# Fitting a nanobody to a helical site on an FCD domain protein

A surface that mixes hydrocarbon with charge poses a chemical dilemma. Covering nonpolar side chains releases water, which is favorable, but covering a charged group is costly unless the binder supplies a partner for it. Our target, an FCD domain-containing protein from Jiangella, offers such a surface, mostly on helices. The binder is a nanobody of 124 residues, with three variable loops (CDR1, CDR2 and CDR3) on a supporting framework.

The target sequence, possibly one domain of the protein: MSTPDALPHPLGTLFADILAARAERRRQAAQKVFDPGAQGAALRESLRALEAYAEALERRRWPVPRQIQQDIRLHRALCQVLRH

The starting nanobody: QVQLVESGGGLVQTGDSLRLSCAASGRTEGVLAMGWFRQAPGKERELVAAIRRYNGRPYYADFAKGRFTISRDNAKNMLYLRMSSLKPEDTAVYYCAAFHLGPSESPNFDGIYWGQGTQVTVSS

Every structure and binding verdict here comes from prediction, and none from experiment. Numbering runs sequentially along each chain and follows no antibody scheme. Each round makes substitutions in the working design, the best nanobody so far. At the outset, that design has no reliably modelled position on the target.

## Round 1

R52I + R57V + P103Y replaces two CDR2 arginines and a CDR3 proline, none with known contacts. The combination is expected to hurt. The variant cannot be placed reliably either, so there is no interface to explain why.

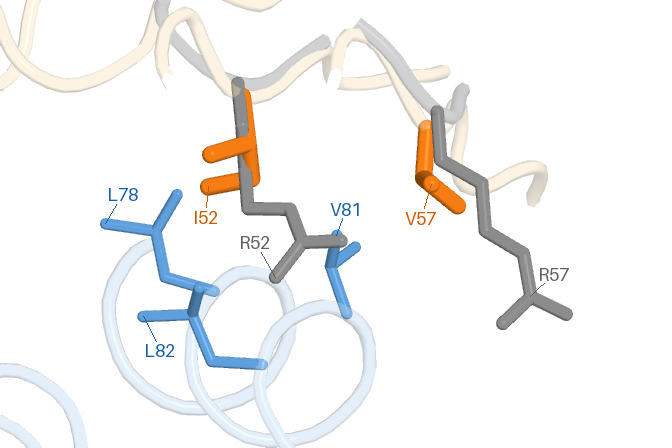
R52I and R57V near target Leu78, Val81 and Leu82, with the old binder laid onto the new pose; old side chains are gray, new ones orange and target residues blue. Throughout, dashed lines are the polar contacts of just the one model drawn; the text counts only contacts that most of the models share.

## Round 2

R57Y + F99K moves a positive charge from CDR2 to CDR3, and an aromatic ring the other way. Neither old residue has an established partner. We expect the exchange to hurt, and the pose stays uncertain.

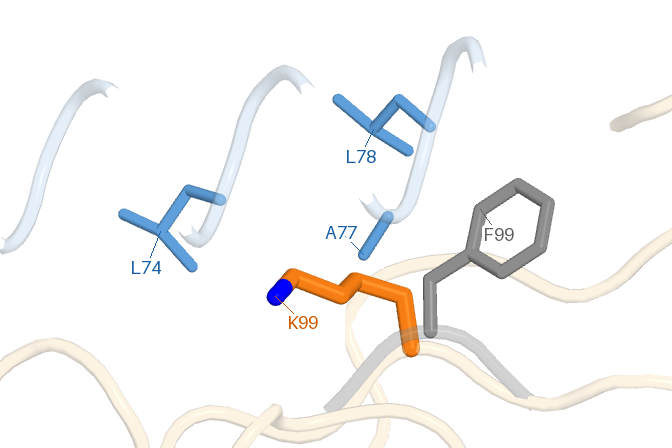
F99K near target Leu74, Ala77 and Leu78, with the old binder laid onto the new pose.

## Round 3

R52L + Y54M + F99A removes a charge and two rings, again from positions without known contacts. These substitutions are expected to hurt. With no dependable complex, we cannot say which loss matters.

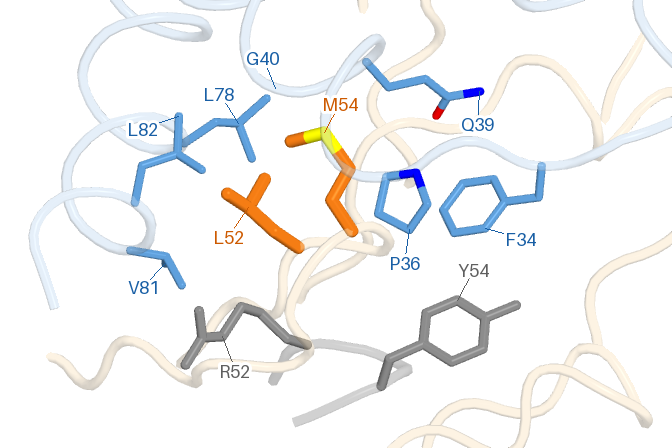
R52L and Y54M near target Phe34, Pro36, Gln39, Leu78, Val81 and Leu82.

## Round 4

F99Y + L101G + I112G adds a hydroxyl and deletes two aliphatic side chains in CDR3, whose partners are still unknown. The expected effect is to hurt binding. Glycines may loosen the loop, but the pose is too doubtful to test that idea.

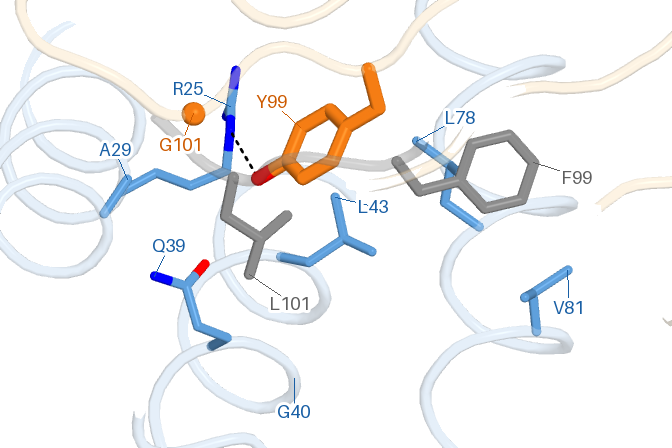
F99Y and L101G near target Arg25, Ala29, Gln39, Leu43 and Leu78.

## Round 5

E29F + P103D takes an acid out of CDR1 and puts one into CDR3, at positions with no assigned contacts. Predicted binding is about the same. No clear pose emerges, and we keep the starting design.

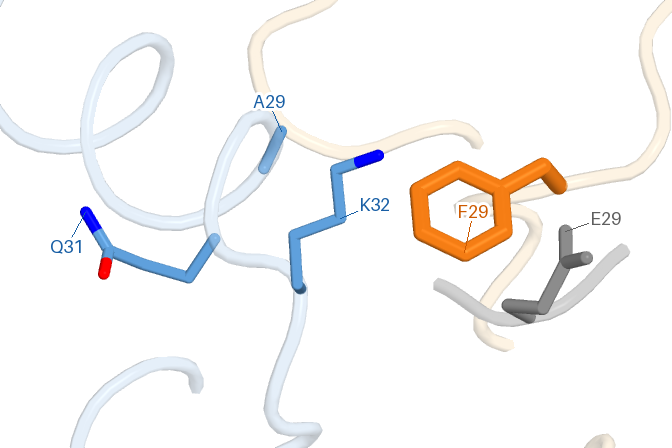
E29F near target Ala29, Gln31 and Lys32.

## Round 6

R52I now comes alone, replacing an arginine whose contacts remain undefined. It is expected to hurt. The complex is still unresolved, so we learn only that isoleucine here does not improve the starting sequence.

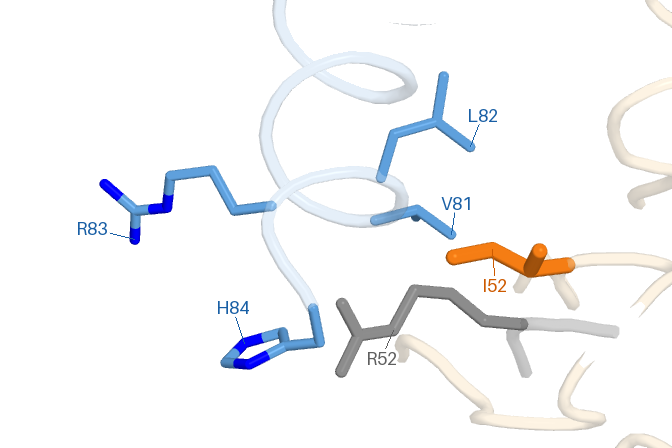
R52I near target Val81, Leu82, Arg83 and His84.

## Round 7

A33I enlarges a CDR1 alanine that has no known partner. This substitution is expected to help, and it enters the working design.

For the first time the nanobody has a credible pose, with Ile33 resting against target Leu78, Val81 and Leu82. A branched hydrocarbon probably fills space on this nonpolar patch that a methyl group cannot reach.

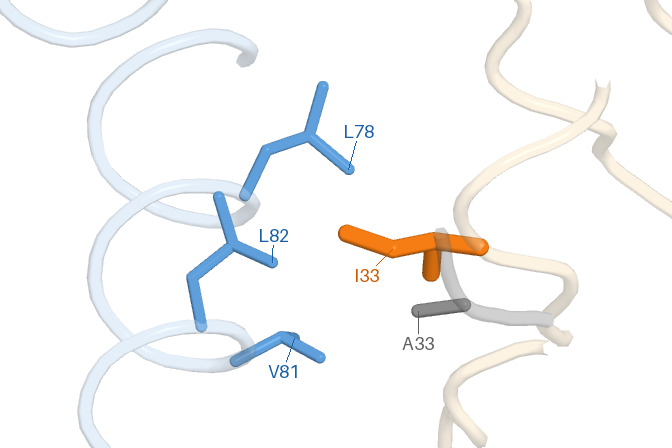
A33I beside target Leu78, Val81 and Leu82.

## Round 8

R52I + P103G + D110L alters three contacting residues. Arg52 lies against target Leu82 and hydrogen bonds to its backbone, while Pro103 leans on target Arg26. Asp110 touches target Arg22 and His75, forms salt bridges with Arg22 and Arg25, and bonds to Arg25 through its backbone, but also sits near the target's like-charged Asp71. Together the substitutions are expected to help, and all three are kept.

Ile52 covers target Val81 and Leu82, and Leu110 meets target Leu74, His75 and Leu78. Gly103 only grazes target Arg26, and Phe99 leaves target Arg25. Added nonpolar burial and relief of repulsion may outweigh the lost salt bridges. R52I was unfavorable alone in round 6, so either its value depends on context or its companions compensate for it.

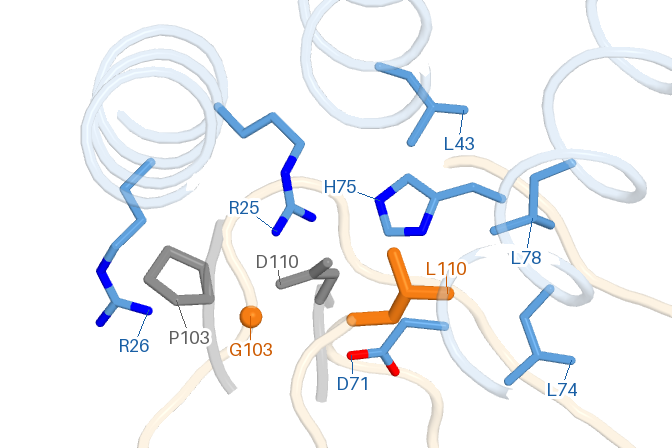
D110L and P103G near target Arg25, Arg26, Asp71, Leu74, His75 and Leu78.

## Round 9

Y54F + G102Y changes a tyrosine that rests on target Phe34 and Pro36, and a glycine that brushes target Arg25, Arg26 and Ala29. We expect the pair to hurt.

Phe54 keeps both partners. Tyr102 reaches target Ala29, while neighboring Leu101 loses its packing against target Arg25. The new bulk may disturb CDR3, although the missing hydroxyl at 54 could also contribute.

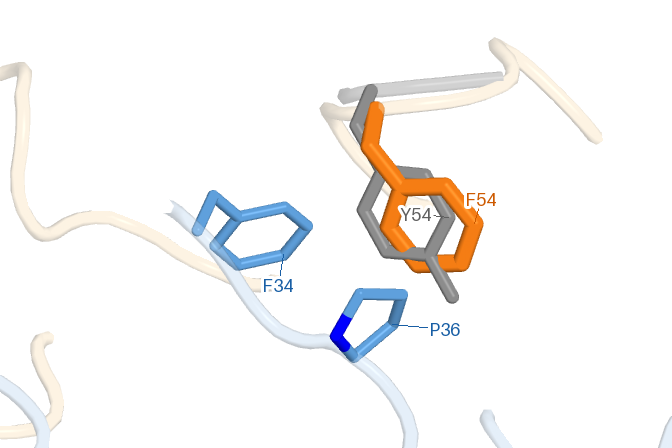
Y54F beside target Phe34 and Pro36.

## Round 10

F99R + F109Y + L110E makes CDR3 more polar. Phe99 contacts target Leu43 and Leu78, Phe109 contacts target Ile18, Arg22 and Asp71, and Leu110 contacts target Leu74, His75 and Leu78. The set is expected to hurt badly.

The variant no longer has a trustworthy pose. A likely cause is the cost of placing two charges where hydrocarbon had been covering the target's leucines.

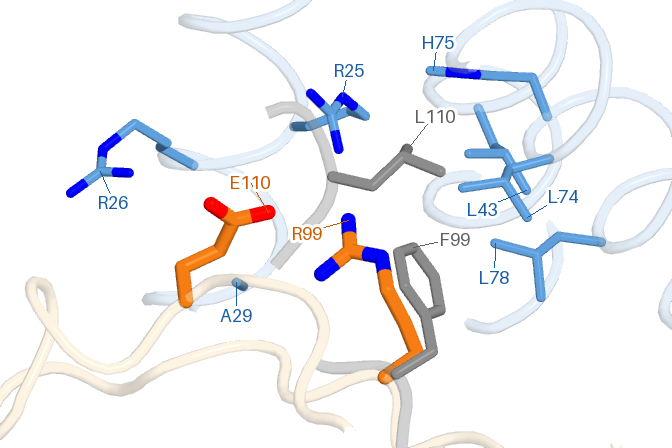
L110E and F99R near target Arg25, Leu43, Leu74, His75 and Leu78, with the variant laid onto the earlier design's pose.

## Round 11

P107L replaces a CDR3 proline that makes no lasting contact with the target. It is expected to help, and Leu107 is carried forward.

The leucine finds no steady partner either, though distant Arg57 gains packing against target His84. The contacts do not really explain the gain; removing proline's backbone constraint may let the loop settle differently.

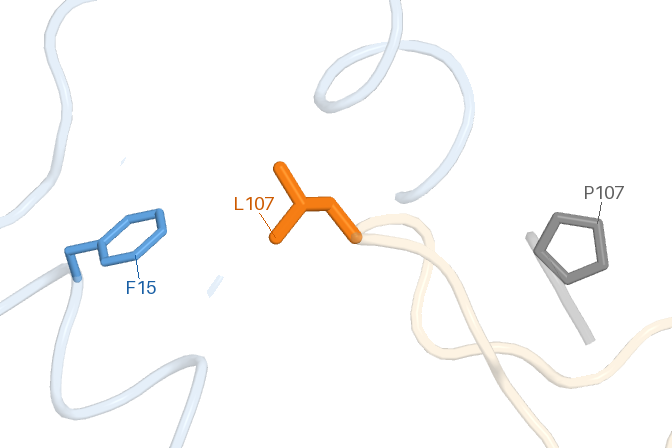
P107L near target Phe15, with the old binder laid onto the new pose.

## Round 12

I52P + Y59W + F109R spans CDR2 and CDR3. Ile52 covers target Val81 and Leu82, and Tyr59 lies along target Gln80, Val81 and His84. Phe109 touches target Ile18, Leu19 and Arg22, with a backbone hydrogen bond to Arg25. Expect this combination to hurt a great deal.

Trp59 keeps the same packing partners, but Pro52 loses target Leu82. Arg109 forms a salt bridge with target Asp71, yet abandons Ile18 and Leu19 and puts its charge next to Arg22. Leu110 and Ile112 both leave target Leu78, and Leu101 leaves target Ala29. One new ion pair seems poor payment for so much lost packing.

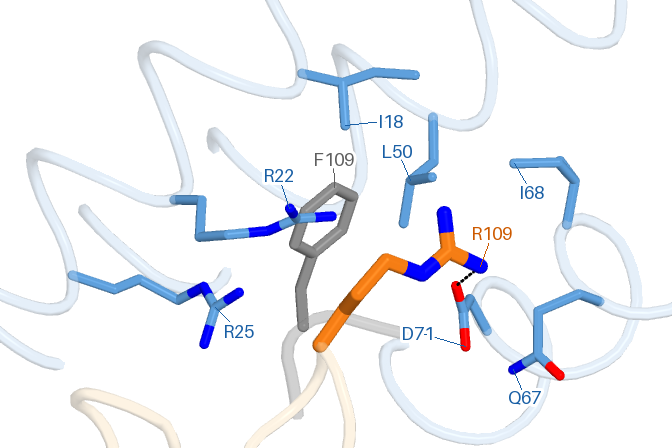
F109R among target Ile18, Arg22, Arg25, Leu50 and Asp71.

## Round 13

In R57N + L110Y + I112V, the outgoing Arg57 rests on target His84 and hydrogen bonds to the backbone of Leu82 and His84. Leu110 retains its three packing partners and a backbone bond to target Arg25, while Ile112 covers target Leu74 and Leu78. The changes are expected to hurt severely.

Asn57 makes no stable contact, Tyr110 trades its old partners for packing and a hydrogen bond with target Arg22, and Val112 reaches only target Leu74. Framework residues Glu44 and Leu47 also lose target Arg73 and Ala77, respectively. The binder appears to loosen along this whole helix, though no single substitution can be blamed.

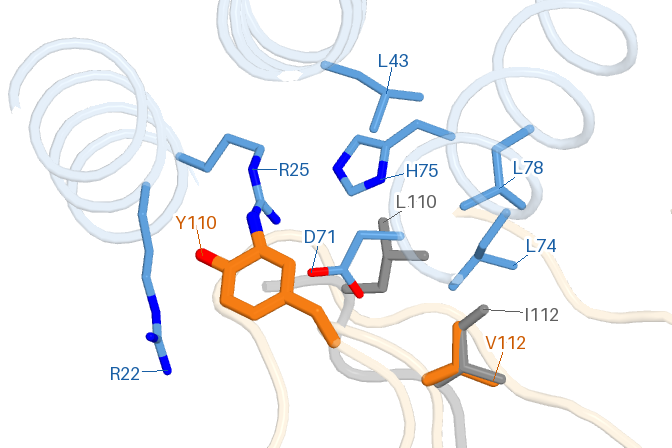
L110Y and I112V near target Arg22, Arg25, Leu74, His75 and Leu78.

## Round 14

L32S + L107E + L110Q makes three leucines polar. Leu32 touches target Leu82, Leu107 has no regular partner, and Leu110 lies on target Leu74, His75 and Leu78. This, too, is expected to hurt greatly.

Ser32 only skims target Gln39, as Glu107 does target Arg22. Gln110 keeps the backbone bond to target Arg25 and adds packing and a hydrogen bond with Asp71, but gives up the leucine's packing partners. Leu101 and Phe109 also lose contacts. The added bond probably cannot offset the uncovered nonpolar surface.

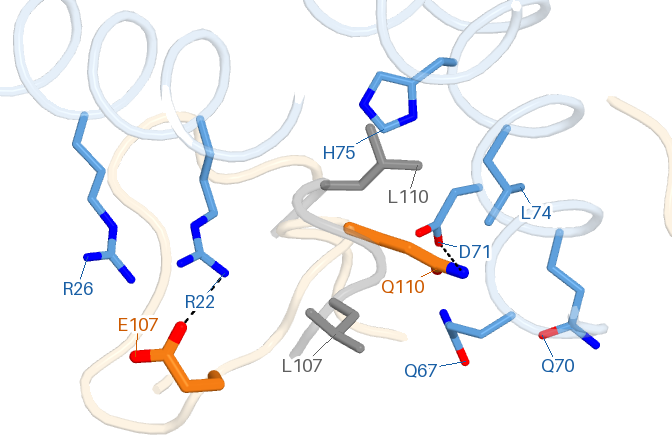
L110Q and L107E near target Arg22, Arg26, Asp71, Leu74 and His75.

## Round 15

R57Q + L110T revisits Arg57, which holds target Leu82 and His84, and Leu110, which sits on target Leu74, His75 and Leu78. The pair is expected to help, and both join the working design.

Gln57 keeps only the hydrogen bond to the backbone of target His84. Thr110 still packs against target Leu74 and His75, now hydrogen bonds to Asp71 and His75, and uses its backbone to bond with Arg25 and Asp71. Phe109 gains target Asp71 but loses Leu19, and Leu101 loses target Ala29. Threonine's methyl and hydroxyl plausibly suit this boundary between nonpolar and polar surface.

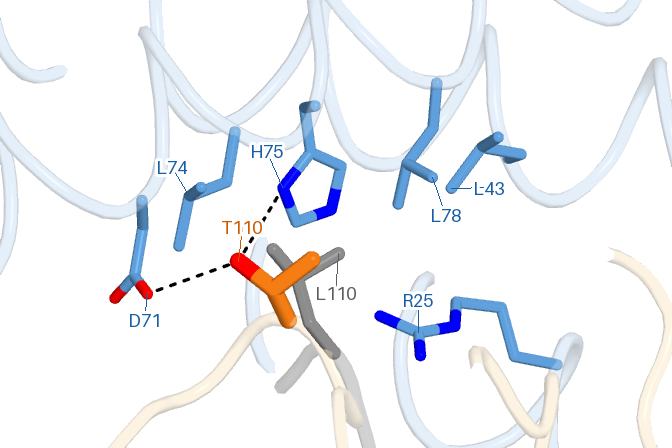
L110T among target Arg25, Asp71, Leu74, His75 and Leu78.

## Round 16

T110L restores leucine in place of the threonine bonded to target Arg25, Asp71 and His75, leaving Gln57 as it is. The reversal is expected to hurt sharply.

Leu110 packs against target Leu74, His75 and Leu78, but all the hydrogen bonds at this position disappear. This isolates threonine's value in the present design. Since Gln110 also bonded to target Asp71 in an unfavorable variant, the likely advantage is bonding there while still covering Leu74 and His75.

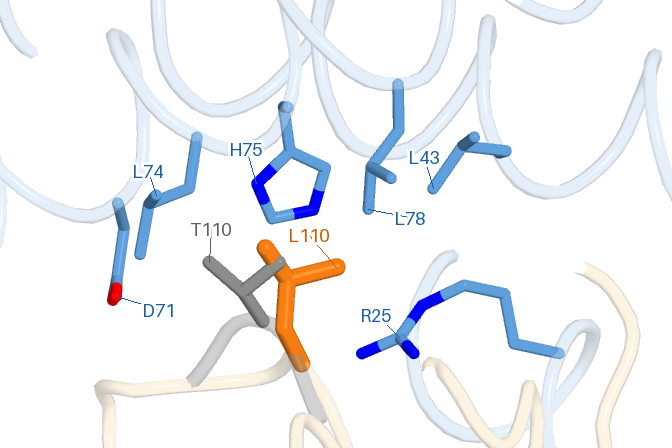
T110L among target Arg25, Asp71, Leu74, His75 and Leu78.

## Round 17

Y54G deletes the CDR2 ring lying on target Phe34 and Pro36. We expect the deletion to hurt.

Gly54 has no persistent contact. CDR3 adjusts: Phe99 reaches target Arg25, the Ser104 backbone bonds to target Arg26, and Phe109 exchanges target Leu50 for Leu19. These gains apparently do not replace a ring packed against two other rings.

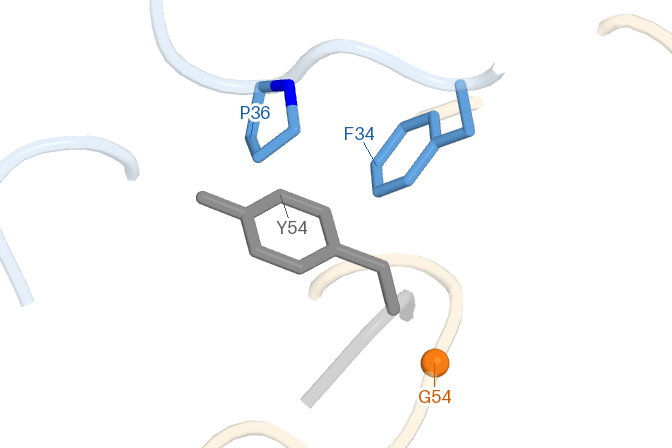
Y54G beside target Phe34 and Pro36.

## Round 18

Y54G + F109G removes that ring along with Phe109, which contacts target Ile18, Arg22, Leu50, Asp71 and His75. The double deletion is expected to hurt heavily.

Gly54 again lacks a partner, though Arg53 now touches target Phe34. Gly109 keeps only its backbone bond to target Arg25. Thr110 loses hydrogen bonds to target Asp71 and His75, and Leu101 loses its backbone bond to target Arg25. The larger penalty than in round 17 suggests that Phe109 both fills space and positions its neighbors.

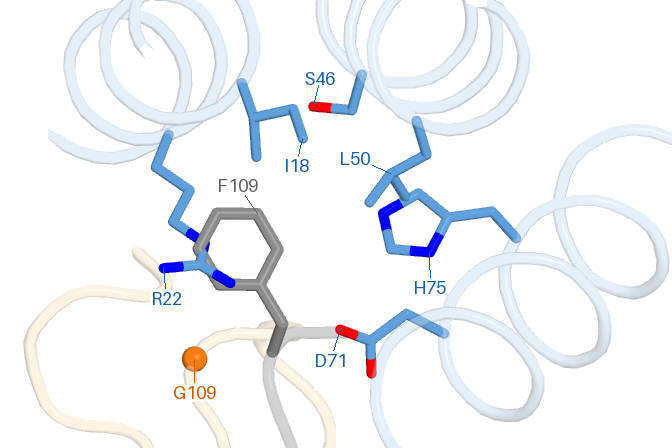
F109G among target Ile18, Arg22, Ser46, Leu50, Asp71 and His75.

## Round 19

L101W enlarges a leucine that touches target Arg25, Gln28 and Gln39 and bonds to Arg25 through its backbone. The substitution is expected to hurt.

Trp101 packs against target Arg25, Ala29 and Gln39 and hydrogen bonds to Gln39, but loses Gln28 and the backbone bond. Phe99 gains target Arg25, while Phe109 shifts from target Leu50 toward Leu19 and Ile68. The larger side chain may push the loop out of its preferred alignment.

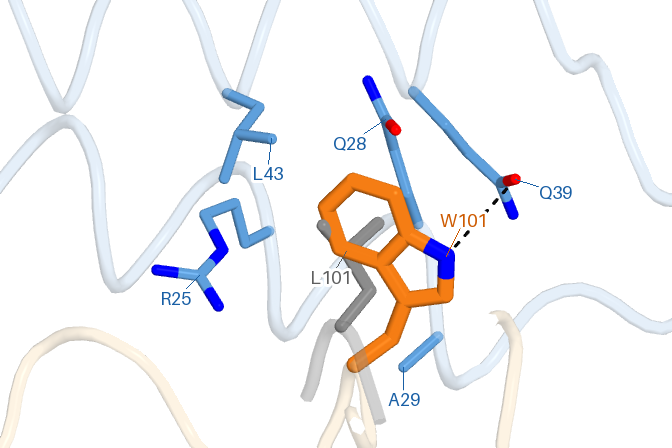
L101W among target Arg25, Gln28, Ala29, Gln39 and Leu43.

## What the predictions favor

The best design is that of round 15, carrying A33I + R52I + R57Q + P103G + P107L + D110T. Its modelled interface is confident, and it is predicted to bind far better than the start.

Its sequence: QVQLVESGGGLVQTGDSLRLSCAASGRTEGVLIMGWFRQAPGKERELVAAIIRYNGQPYYADFAKGRFTISRDNAKNMLYLRMSSLKPEDTAVYYCAAFHLGGSESLNFTGIYWGQGTQVTVSS

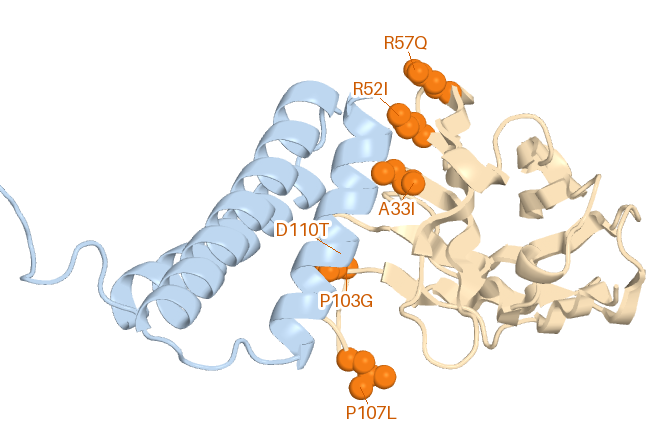
The whole final complex, with the target pale blue, the binder pale orange and side chains that differ from the start shown as orange spheres.

The predictions favor nonpolar cover for the target's Leu74, Leu78, Val81 and Leu82. Binder Ile33 has the clearest individual support, and Leu32, Ile52, Phe99 and Ile112 extend the patch, along with framework Phe37 and Trp114. They also favor rings at binder position 54, against target Phe34 and Pro36, and at 109, between target Ile18, Arg22, Leu50 and His75.

Polar groups belong at the borders. Binder position 110 does best with threonine, which bonds to target Asp71 and His75 while still packing. The backbones of binder residues 101, 109 and 110 engage target Arg25. Farther out, binder Gln57 and Tyr59 bond to target His84 and Gln80, and binder Glu44 and Glu105 pair with target Arg73 and Arg22, respectively. Leucine is preferred to proline at binder position 107, for reasons that remain unclear.

The predictions argue against stripping the rings from binder positions 54 and 109, or enlarging 101 to tryptophan. More tentatively, since those substitutions came in groups, they discourage charges at 99 and 109 and long polar or aromatic side chains at 110. On this target, a new polar contact is most promising when the packing around it survives.